Q: The target is a putative ATP-dependent zinc protease domain-containing protein: MTAKITVGWREWLSLPELGIEKVKAKIDTGARTSCIHALNIEEYEVDGEKWVKFITQPLQEDEETQVVCNAKVKKKKHVTSSGGQKELRYFIETTLHSGKYSWPIEITLTSRATMKFRMLLGRTAMENRIVVDPALSHLL

The starting binder is a nanobody: QLQLVESGGGLVQAGGSMRLSCAASGTFDIFEVGWHRQAPGKQRELVAKIANTAITYDDSVKGRFTISRDNTKNTVYLQMNSLKVEDTAVYYCAAITNGPRPRRYWGQGTQVTVSS

Folding the sequences together gives this model.
Amino acid sequence: MTAKITVGWREWLSLPELGIEKVKAKIDTGARTSCIHALNIEEYEVDGEKWVKFITQPLQEDEETQVVCNAKVKKKKHVTSSGGQKELRYFIETTLHSGKYSWPIEITLTSRATMKFRMLLGRTAMENRIVVDPALSHLL
Amino acid sequence: QLQLVESGGGLVQAGGSMRLSCAASGTFDIFEVGWHRQAPGKQRELVAKIANTAITYDDSVKGRFTISRDNTKNTVYLQMNSLKVEDTAVYYCAAITNGPRPRRYWGQGTQVTVSS
Repeated sequence: MTAKITVGWREWLSLPELGIEKVKAKIDTGARTSCIHALNIEEYEVDGEKWVKFITQPLQEDEETQVVCNAKVKKKKHVTSSGGQKELRYFIETTLHSGKYSWPIEITLTSRATMKFRMLLGRTAMENRIVVDPALSHLL
Repeated sequence: QLQLVESGGGLVQAGGSMRLSCAASGTFDIFEVGWHRQAPGKQRELVAKIANTAITYDDSVKGRFTISRDNTKNTVYLQMNSLKVEDTAVYYCAAITNGPRPRRYWGQGTQVTVSS
């Protein structure tokens, strides 16, 4: 069993299956499931399986840089936000990549246009893999 | 309509090598392209794919097969080394297009037969 990876409270990550080369994520132990900024979510089918197409804006304070993403839907489920509002969200599974590390994560799609971070990395992506040092950033 | 044409299949001895090619014709934005195979009596299964910049291999072929893409020729390759009898199958090229109606397209398939 390999030792857990030490990361800072915020990290640059990539989601190569989605075509996202670089997104800044908050490492958020207060969130169970990861989420990423997504707009214009459109559902479609490929070979009887449900997929979504969406647009993300992976750079902070940059609405002009957009990435068109496609992913297979894992499930669609109501999630309660930190503000107490219920939202029906798509869950997808994708590969997280950072430096020499790579593993599959479950991530939800929601609008984060007004939020400080376009991506949150939640506990299900951290379990048995990372330890967060809140004094550090961008250890990648 | 996107057309996918596979080539390079045939008969090869176990331990040998073979390279499959898949030429894509048409003016489509492709976000995922790859190879699937179907052995006699089995379901079609993923072998390898390229999704944007991510490459994925089935565990049974890791270290032996390499997928690559030549964007100037609009062609995807599957280099198959250290072939085993259980690699015998019809190999299909598949692609998923972007655009208003994303859908998967399949080639006609090419037979790969590995003899012991």

How does it sit on the target?

A: The structures are predictions, and every binding outcome is computed from them rather than measured. Numbering runs sequentially along each chain, not by an antibody scheme.

The binder's CDR3 lies across the target's strands. Ile96 rests against target Trp51, Pro102 against target Tyr44, and Arg104 against target Val46 while forming a salt bridge with target Asp47. Binder Asn98 hydrogen-bonds to target Asn70, and the Gly99 backbone to target Lys53. In CDR1, Phe31 meets target Trp51 and Asn70. In CDR2, Ala54 leans on the target's helical Pro16 and Glu17, while Asn52 bonds to that glutamate's backbone and touches target Gly19.

Q: With that as the reference, would you expect I96Y+P102Y to destabilise the complex?

A: Yes, it is likely destabilised. Binder Tyr96 reaches target Val46 as well as Trp51, and Tyr102 adds hydrogen bonds to target Glu42 and Lys53. However, binder Gly99 loses its backbone bond and Arg104 its contact with target Val46. The larger rings may gain their contacts by displacing the rest of the loop.

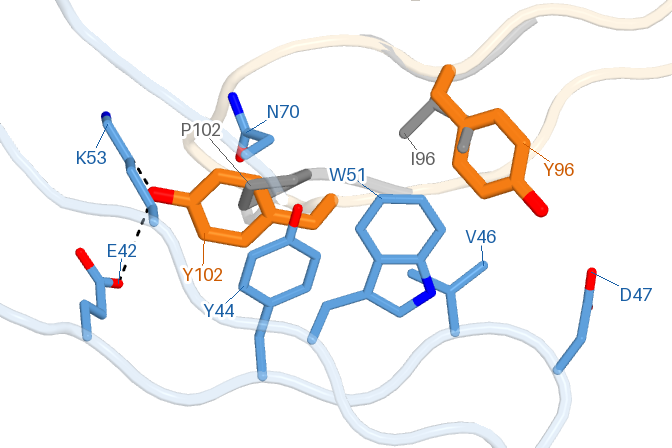
I96Y+P102Y, with old side chains gray, new ones orange and target residues blue, including Glu42, Tyr44, Val46, Trp51 and Lys53. Throughout, dashed lines are the polar contacts of just the one model drawn; some don't hold up in repeat predictions, and the text doesn't count them.

Q: Does F31L leave binding unchanged?

A: No, predicted binding goes down. Leucine still touches target Asn70 but loses Trp51, suggesting that an aromatic ring suits that tryptophan better. The hydrogen bonds from binder Asn98 and Gly99 also disappear, and a new one from binder Thr56 to target Glu17 apparently does not compensate.

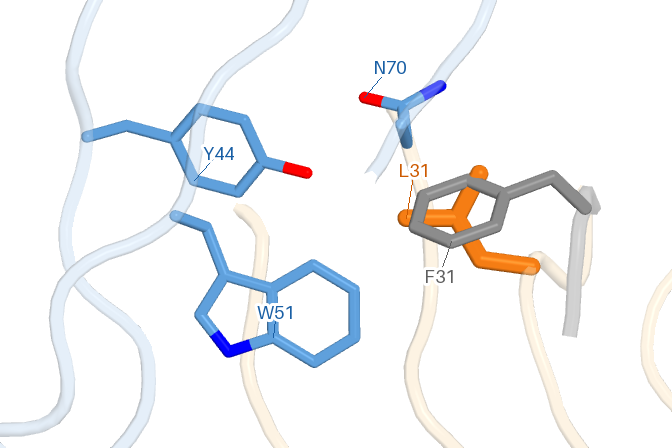
F31L with target Tyr44, Trp51 and Asn70.

Q: How does F28S+A51V look for binding?

A: Promising: predicted binding improves, and this variant becomes the reference. Binder Ala51 only grazes target Pro16 and Glu17, whereas valine settles against Glu17, perhaps filling a small gap. Binder position 28 has no lasting target contact before or after, but either substitution could contribute.

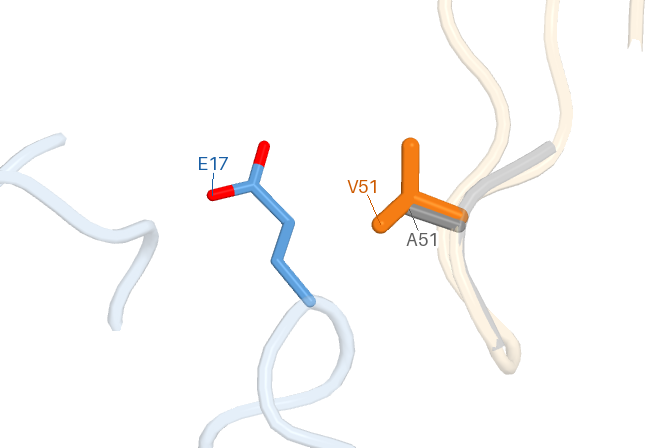
A51V with target Glu17.

Q: Does the E32I variant show enhanced affinity over the reference?

A: No, predicted affinity is greatly diminished, and the binder cannot be placed reliably. Its Glu32 only brushes target Trp51, so direct contacts do not explain the loss. A branched, nonpolar residue might disturb the loop beside binder Phe31.

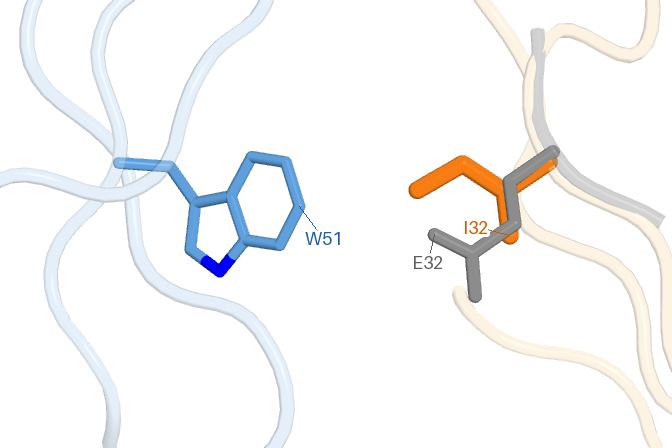
E32I with target Trp51.

Q: Does N52E+G99A represent an improvement in binding?

A: No, a large predicted regression, with no dependable bound arrangement. In the reference, binder Asn52 bonds to the backbone of target Glu17, and Gly99 to target Lys53. A new glutamate could be repelled by Glu17, and alanine could restrict the CDR3 backbone, but their effects cannot be separated.

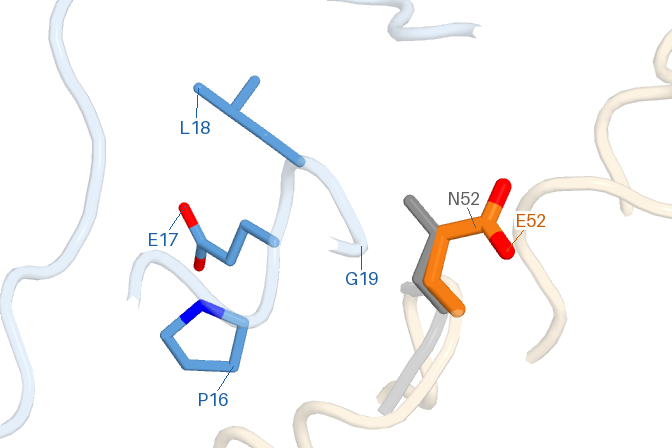
N52E with target Pro16, Glu17, Leu18 and Gly19.

Q: Would you expect A54D to destabilise the complex?

A: Yes, it is likely destabilised severely, and no convincing pose emerges. The binder's alanine fits against target Pro16 and Glu17. Aspartate probably suits this spot poorly because it brings both bulk and negative charge next to an acidic residue.

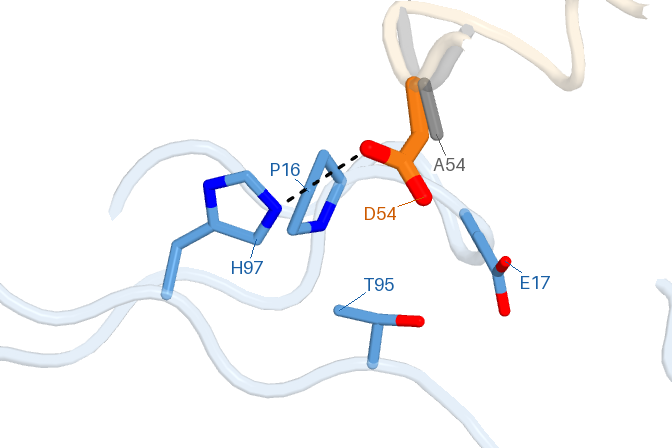
A54D with target Pro16, Glu17, Thr95 and His97.

Q: Does G99D+P100A leave binding unchanged?

A: No, predicted binding goes up, and both substitutions join the reference. Binder Asp99 keeps the backbone bond to target Lys53, and Asn98 gains a hydrogen bond to the same lysine. Binder Ala100 gives up proline's faint contact with it. Negative charge near the lysine may help, as may freeing the loop from proline's constraint, although no new salt bridge appears.

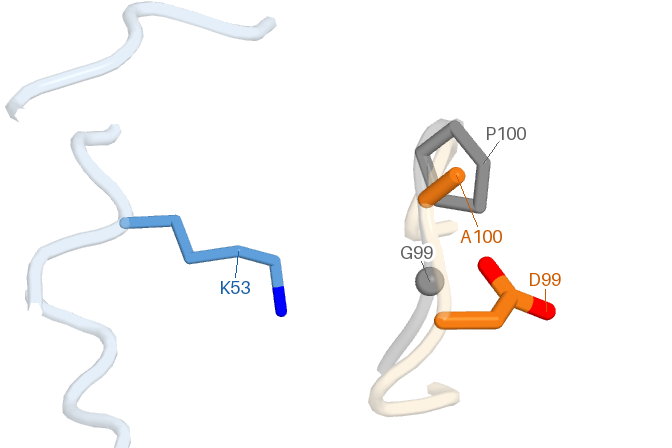
G99D+P100A with target Lys53.

Q: How does I96W+N98G look for binding?

A: Very poor: predicted binding deteriorates sharply, leaving the binder's placement uncertain. In the reference, binder Ile96 nestles against target Val46 and Trp51, while Asn98 links target Lys53 and Asn70. Tryptophan may be too large for the first site, and glycine has no side chain to bond at the second. Either could be responsible.

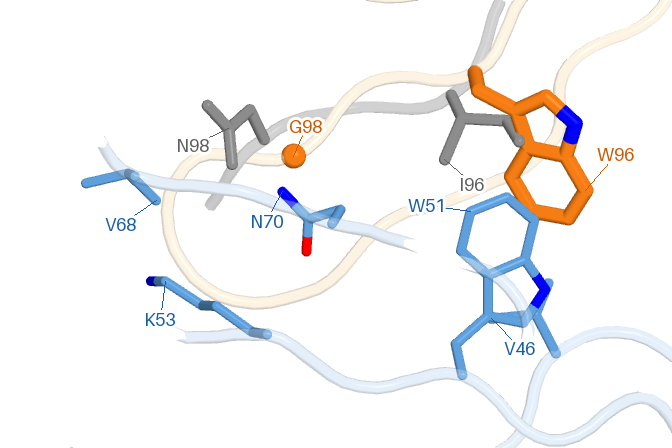
I96W+N98G with target Val46, Trp51, Lys53 and Asn70.

Q: Does the V51H+N52Q variant show enhanced affinity over the reference?

A: No, modelled affinity is diminished. Binder His51 keeps the contact with target Glu17, adds Trp51 and bonds to the Asn70 backbone. Binder Gln52 trades asparagine's bond to target Glu17 for bonds to the backbones of target Leu18 and Val68. These added contacts do not explain the decline, though burying larger polar groups may cost more than their bonds repay.

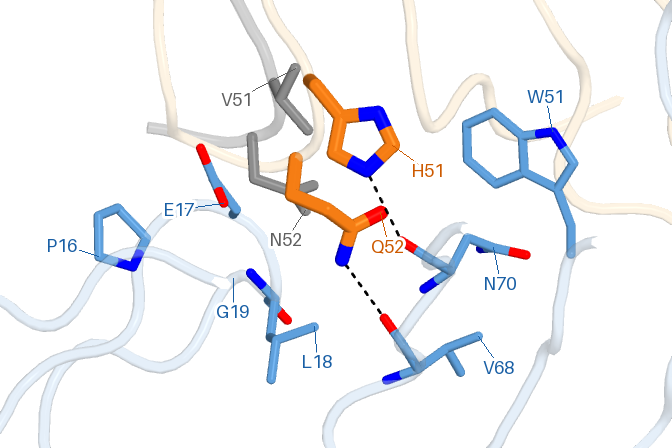
V51H+N52Q with target Glu17, Leu18, Trp51, Val68 and Asn70.

Q: Does P102A+R104Q represent an improvement in binding?

A: No, a major computed regression, without a trustworthy pose. In the reference, binder Pro102 lies against target Tyr44 and Lys53, and Arg104 pairs with target Asp47. Alanine offers less surface and neutral glutamine cannot form a salt bridge, so the pair plausibly weakens both holds.

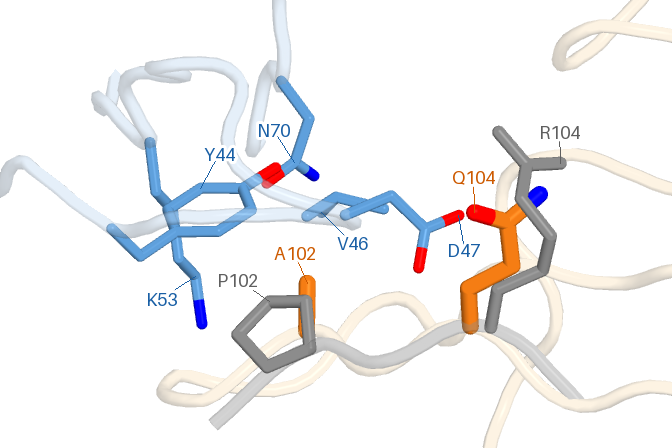
P102A+R104Q with target Tyr44, Val46, Asp47 and Lys53.

Q: Would you expect I30Y to destabilise the complex?

A: No, the complex is likely stabilised, and the reference now includes Tyr30. Neither isoleucine nor tyrosine here touches the target consistently, so contacts leave the gain unexplained. Tyrosine might help shape CDR1 around binder Phe31.

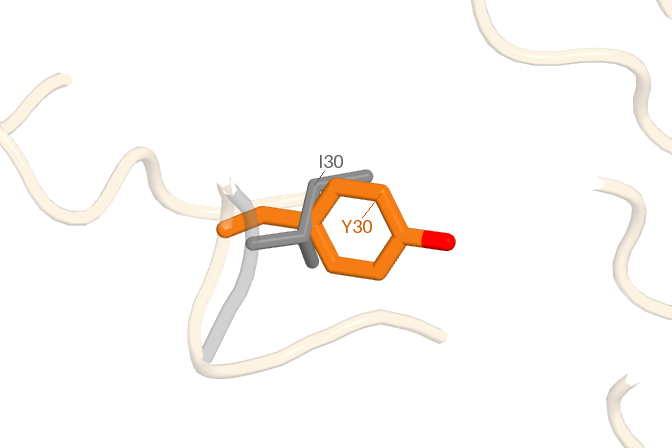
I30Y, with no target residue close enough to be drawn.

Q: Does I96R+A100P leave binding unchanged?

A: No, predicted binding goes down steeply. Binder Arg96 stays against target Val46 and Trp51 and adds a hydrogen bond to Tyr44, while binder position 100 remains without a steady contact. But the binder's Phe31 leaves target Trp51, and its Asn98 and Asp99 both lose their bonds to target Lys53. A long, charged side chain may disrupt the hydrophobic patch, and the restored proline may reshape the loop.

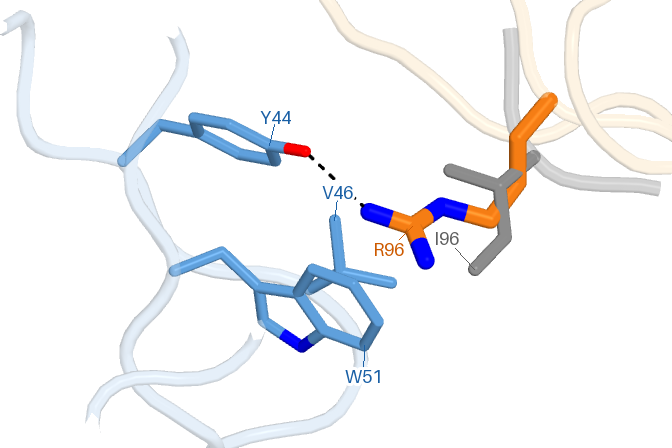
I96R with target Tyr44, Val46 and Trp51.

Q: How does S28F look for binding?

A: Very poor: modelled binding deteriorates greatly, and no reliable complex is found. Binder Ser28 has no persistent target contact, so the effect is presumably indirect, perhaps through the shape of CDR1. This reversal supports serine in the current reference, which carries Tyr30, without settling its share of the earlier F28S+A51V gain.

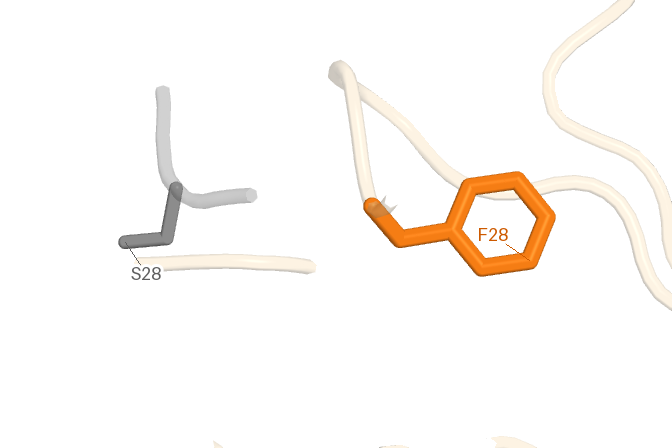
S28F laid onto the earlier design's pose, with no target residue close enough to be drawn.

Q: Does the T53Y+P102Y variant show enhanced affinity over the reference?

A: No, expected affinity is diminished. Where binder Thr53 just skims target Pro16, tyrosine makes a backbone-to-backbone bond with it and also touches target Gly19 and Glu21. Binder Tyr102 keeps proline's partners and bonds to target Glu42. Yet binder Asp99 loses its bond to target Lys53, Asn98 now holds that lysine through its backbone instead, and Arg104 slips off target Val46. Similar losses accompany I96Y+P102Y, hinting that Tyr102 unsettles CDR3, though it never appears alone.

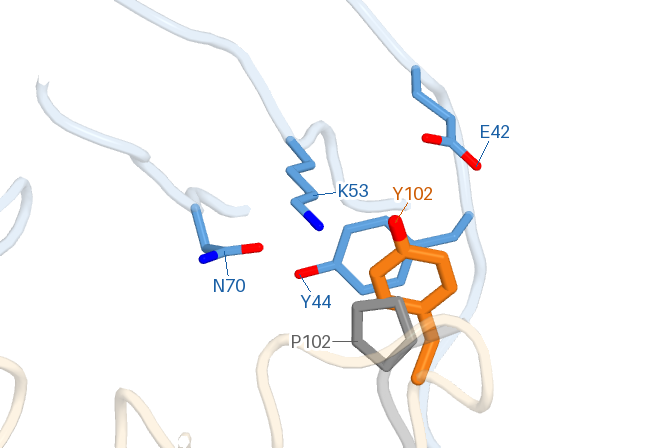
P102Y with target Glu42, Tyr44, Lys53 and Asn70.

Q: Does D99I+R104S represent an improvement in binding?

A: No, a large predicted regression, with the docking left unresolved. Serine lacks the reach and charge that binder Arg104 brings to target Val46 and Asp47. Isoleucine could in principle keep binder Asp99's backbone bond, but it removes the negative charge near target Lys53. Both changes may matter.

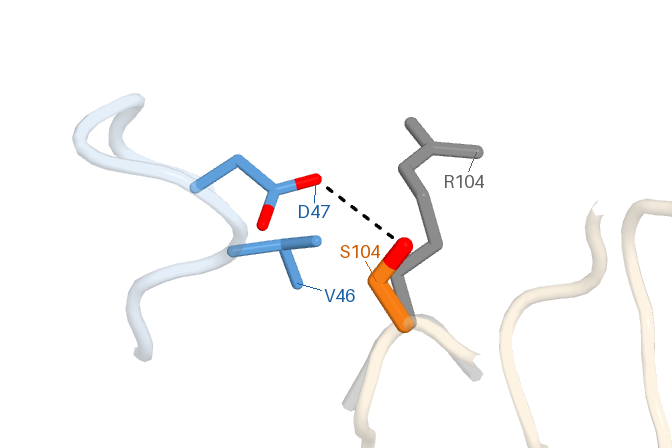
R104S with target Val46 and Asp47.

Q: Would you expect V51A+R104Y to destabilise the complex?

A: Yes, it is likely destabilised greatly. Binder Ala51 still meets target Glu17, and Tyr104 still meets target Val46, but the salt bridge to target Asp47 is gone, as is the bond from binder Asn98 to target Lys53. Losing the charge pair is a plausible cause that fits the other Arg104 replacements, although each comes with a second substitution.

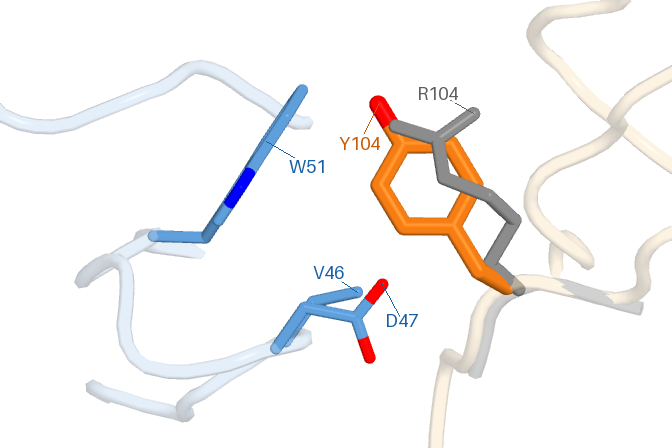
R104Y with target Val46, Asp47 and Trp51.

Q: Which design comes out best overall?

A: The one carrying F28S+I30Y+A51V+G99D+P100A, with a confidently modelled interface and far better predicted binding than the start: QLQLVESGGGLVQAGGSMRLSCAASGTSDYFEVGWHRQAPGKQRELVAKIVNTAITYDDSVKGRFTISRDNTKNTVYLQMNSLKVEDTAVYYCAAITNDARPRRYWGQGTQVTVSS

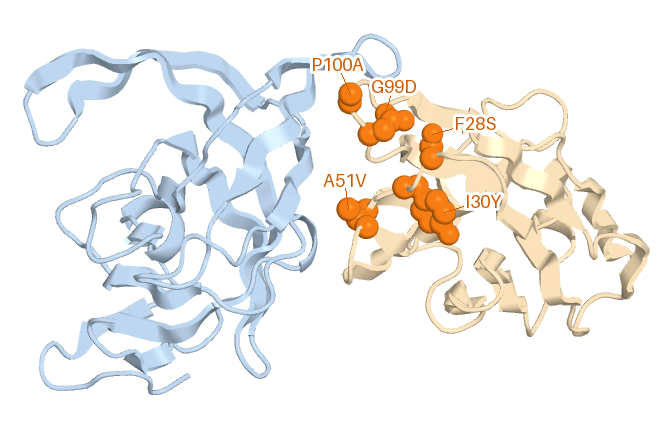
The whole final complex, with the target pale blue, the binder pale orange and side chains that differ from the start as orange spheres.

Q: What does this target want from a binder?

A: The predictions favour hydrophobic cover for target Trp51 and Val46, supplied by an aromatic ring at binder position 31 and a medium-sized aliphatic residue at 96. Around that patch, they favour the binder's Asn98 and Asp99 backbone for hydrogen bonds to target Lys53, compact Pro102 against target Tyr44, and positive Arg104 opposite target Asp47. At the target's helix, they favour the binder's small, nonpolar Val51 and Ala54, with Asn52 bonding to the target backbone. Apart from positions 31 and 54, these preferences are inferred from paired substitutions.

The binder's Ser28, Tyr30 and Glu32 are also favoured, despite little or no target contact. The predictions argue against acidic residues facing target Glu17, bulky or charged residues at binder position 96, and loss of the charge at 104. They also discourage larger side chains whose new contacts come at the expense of CDR3's hydrogen bonds to target Lys53.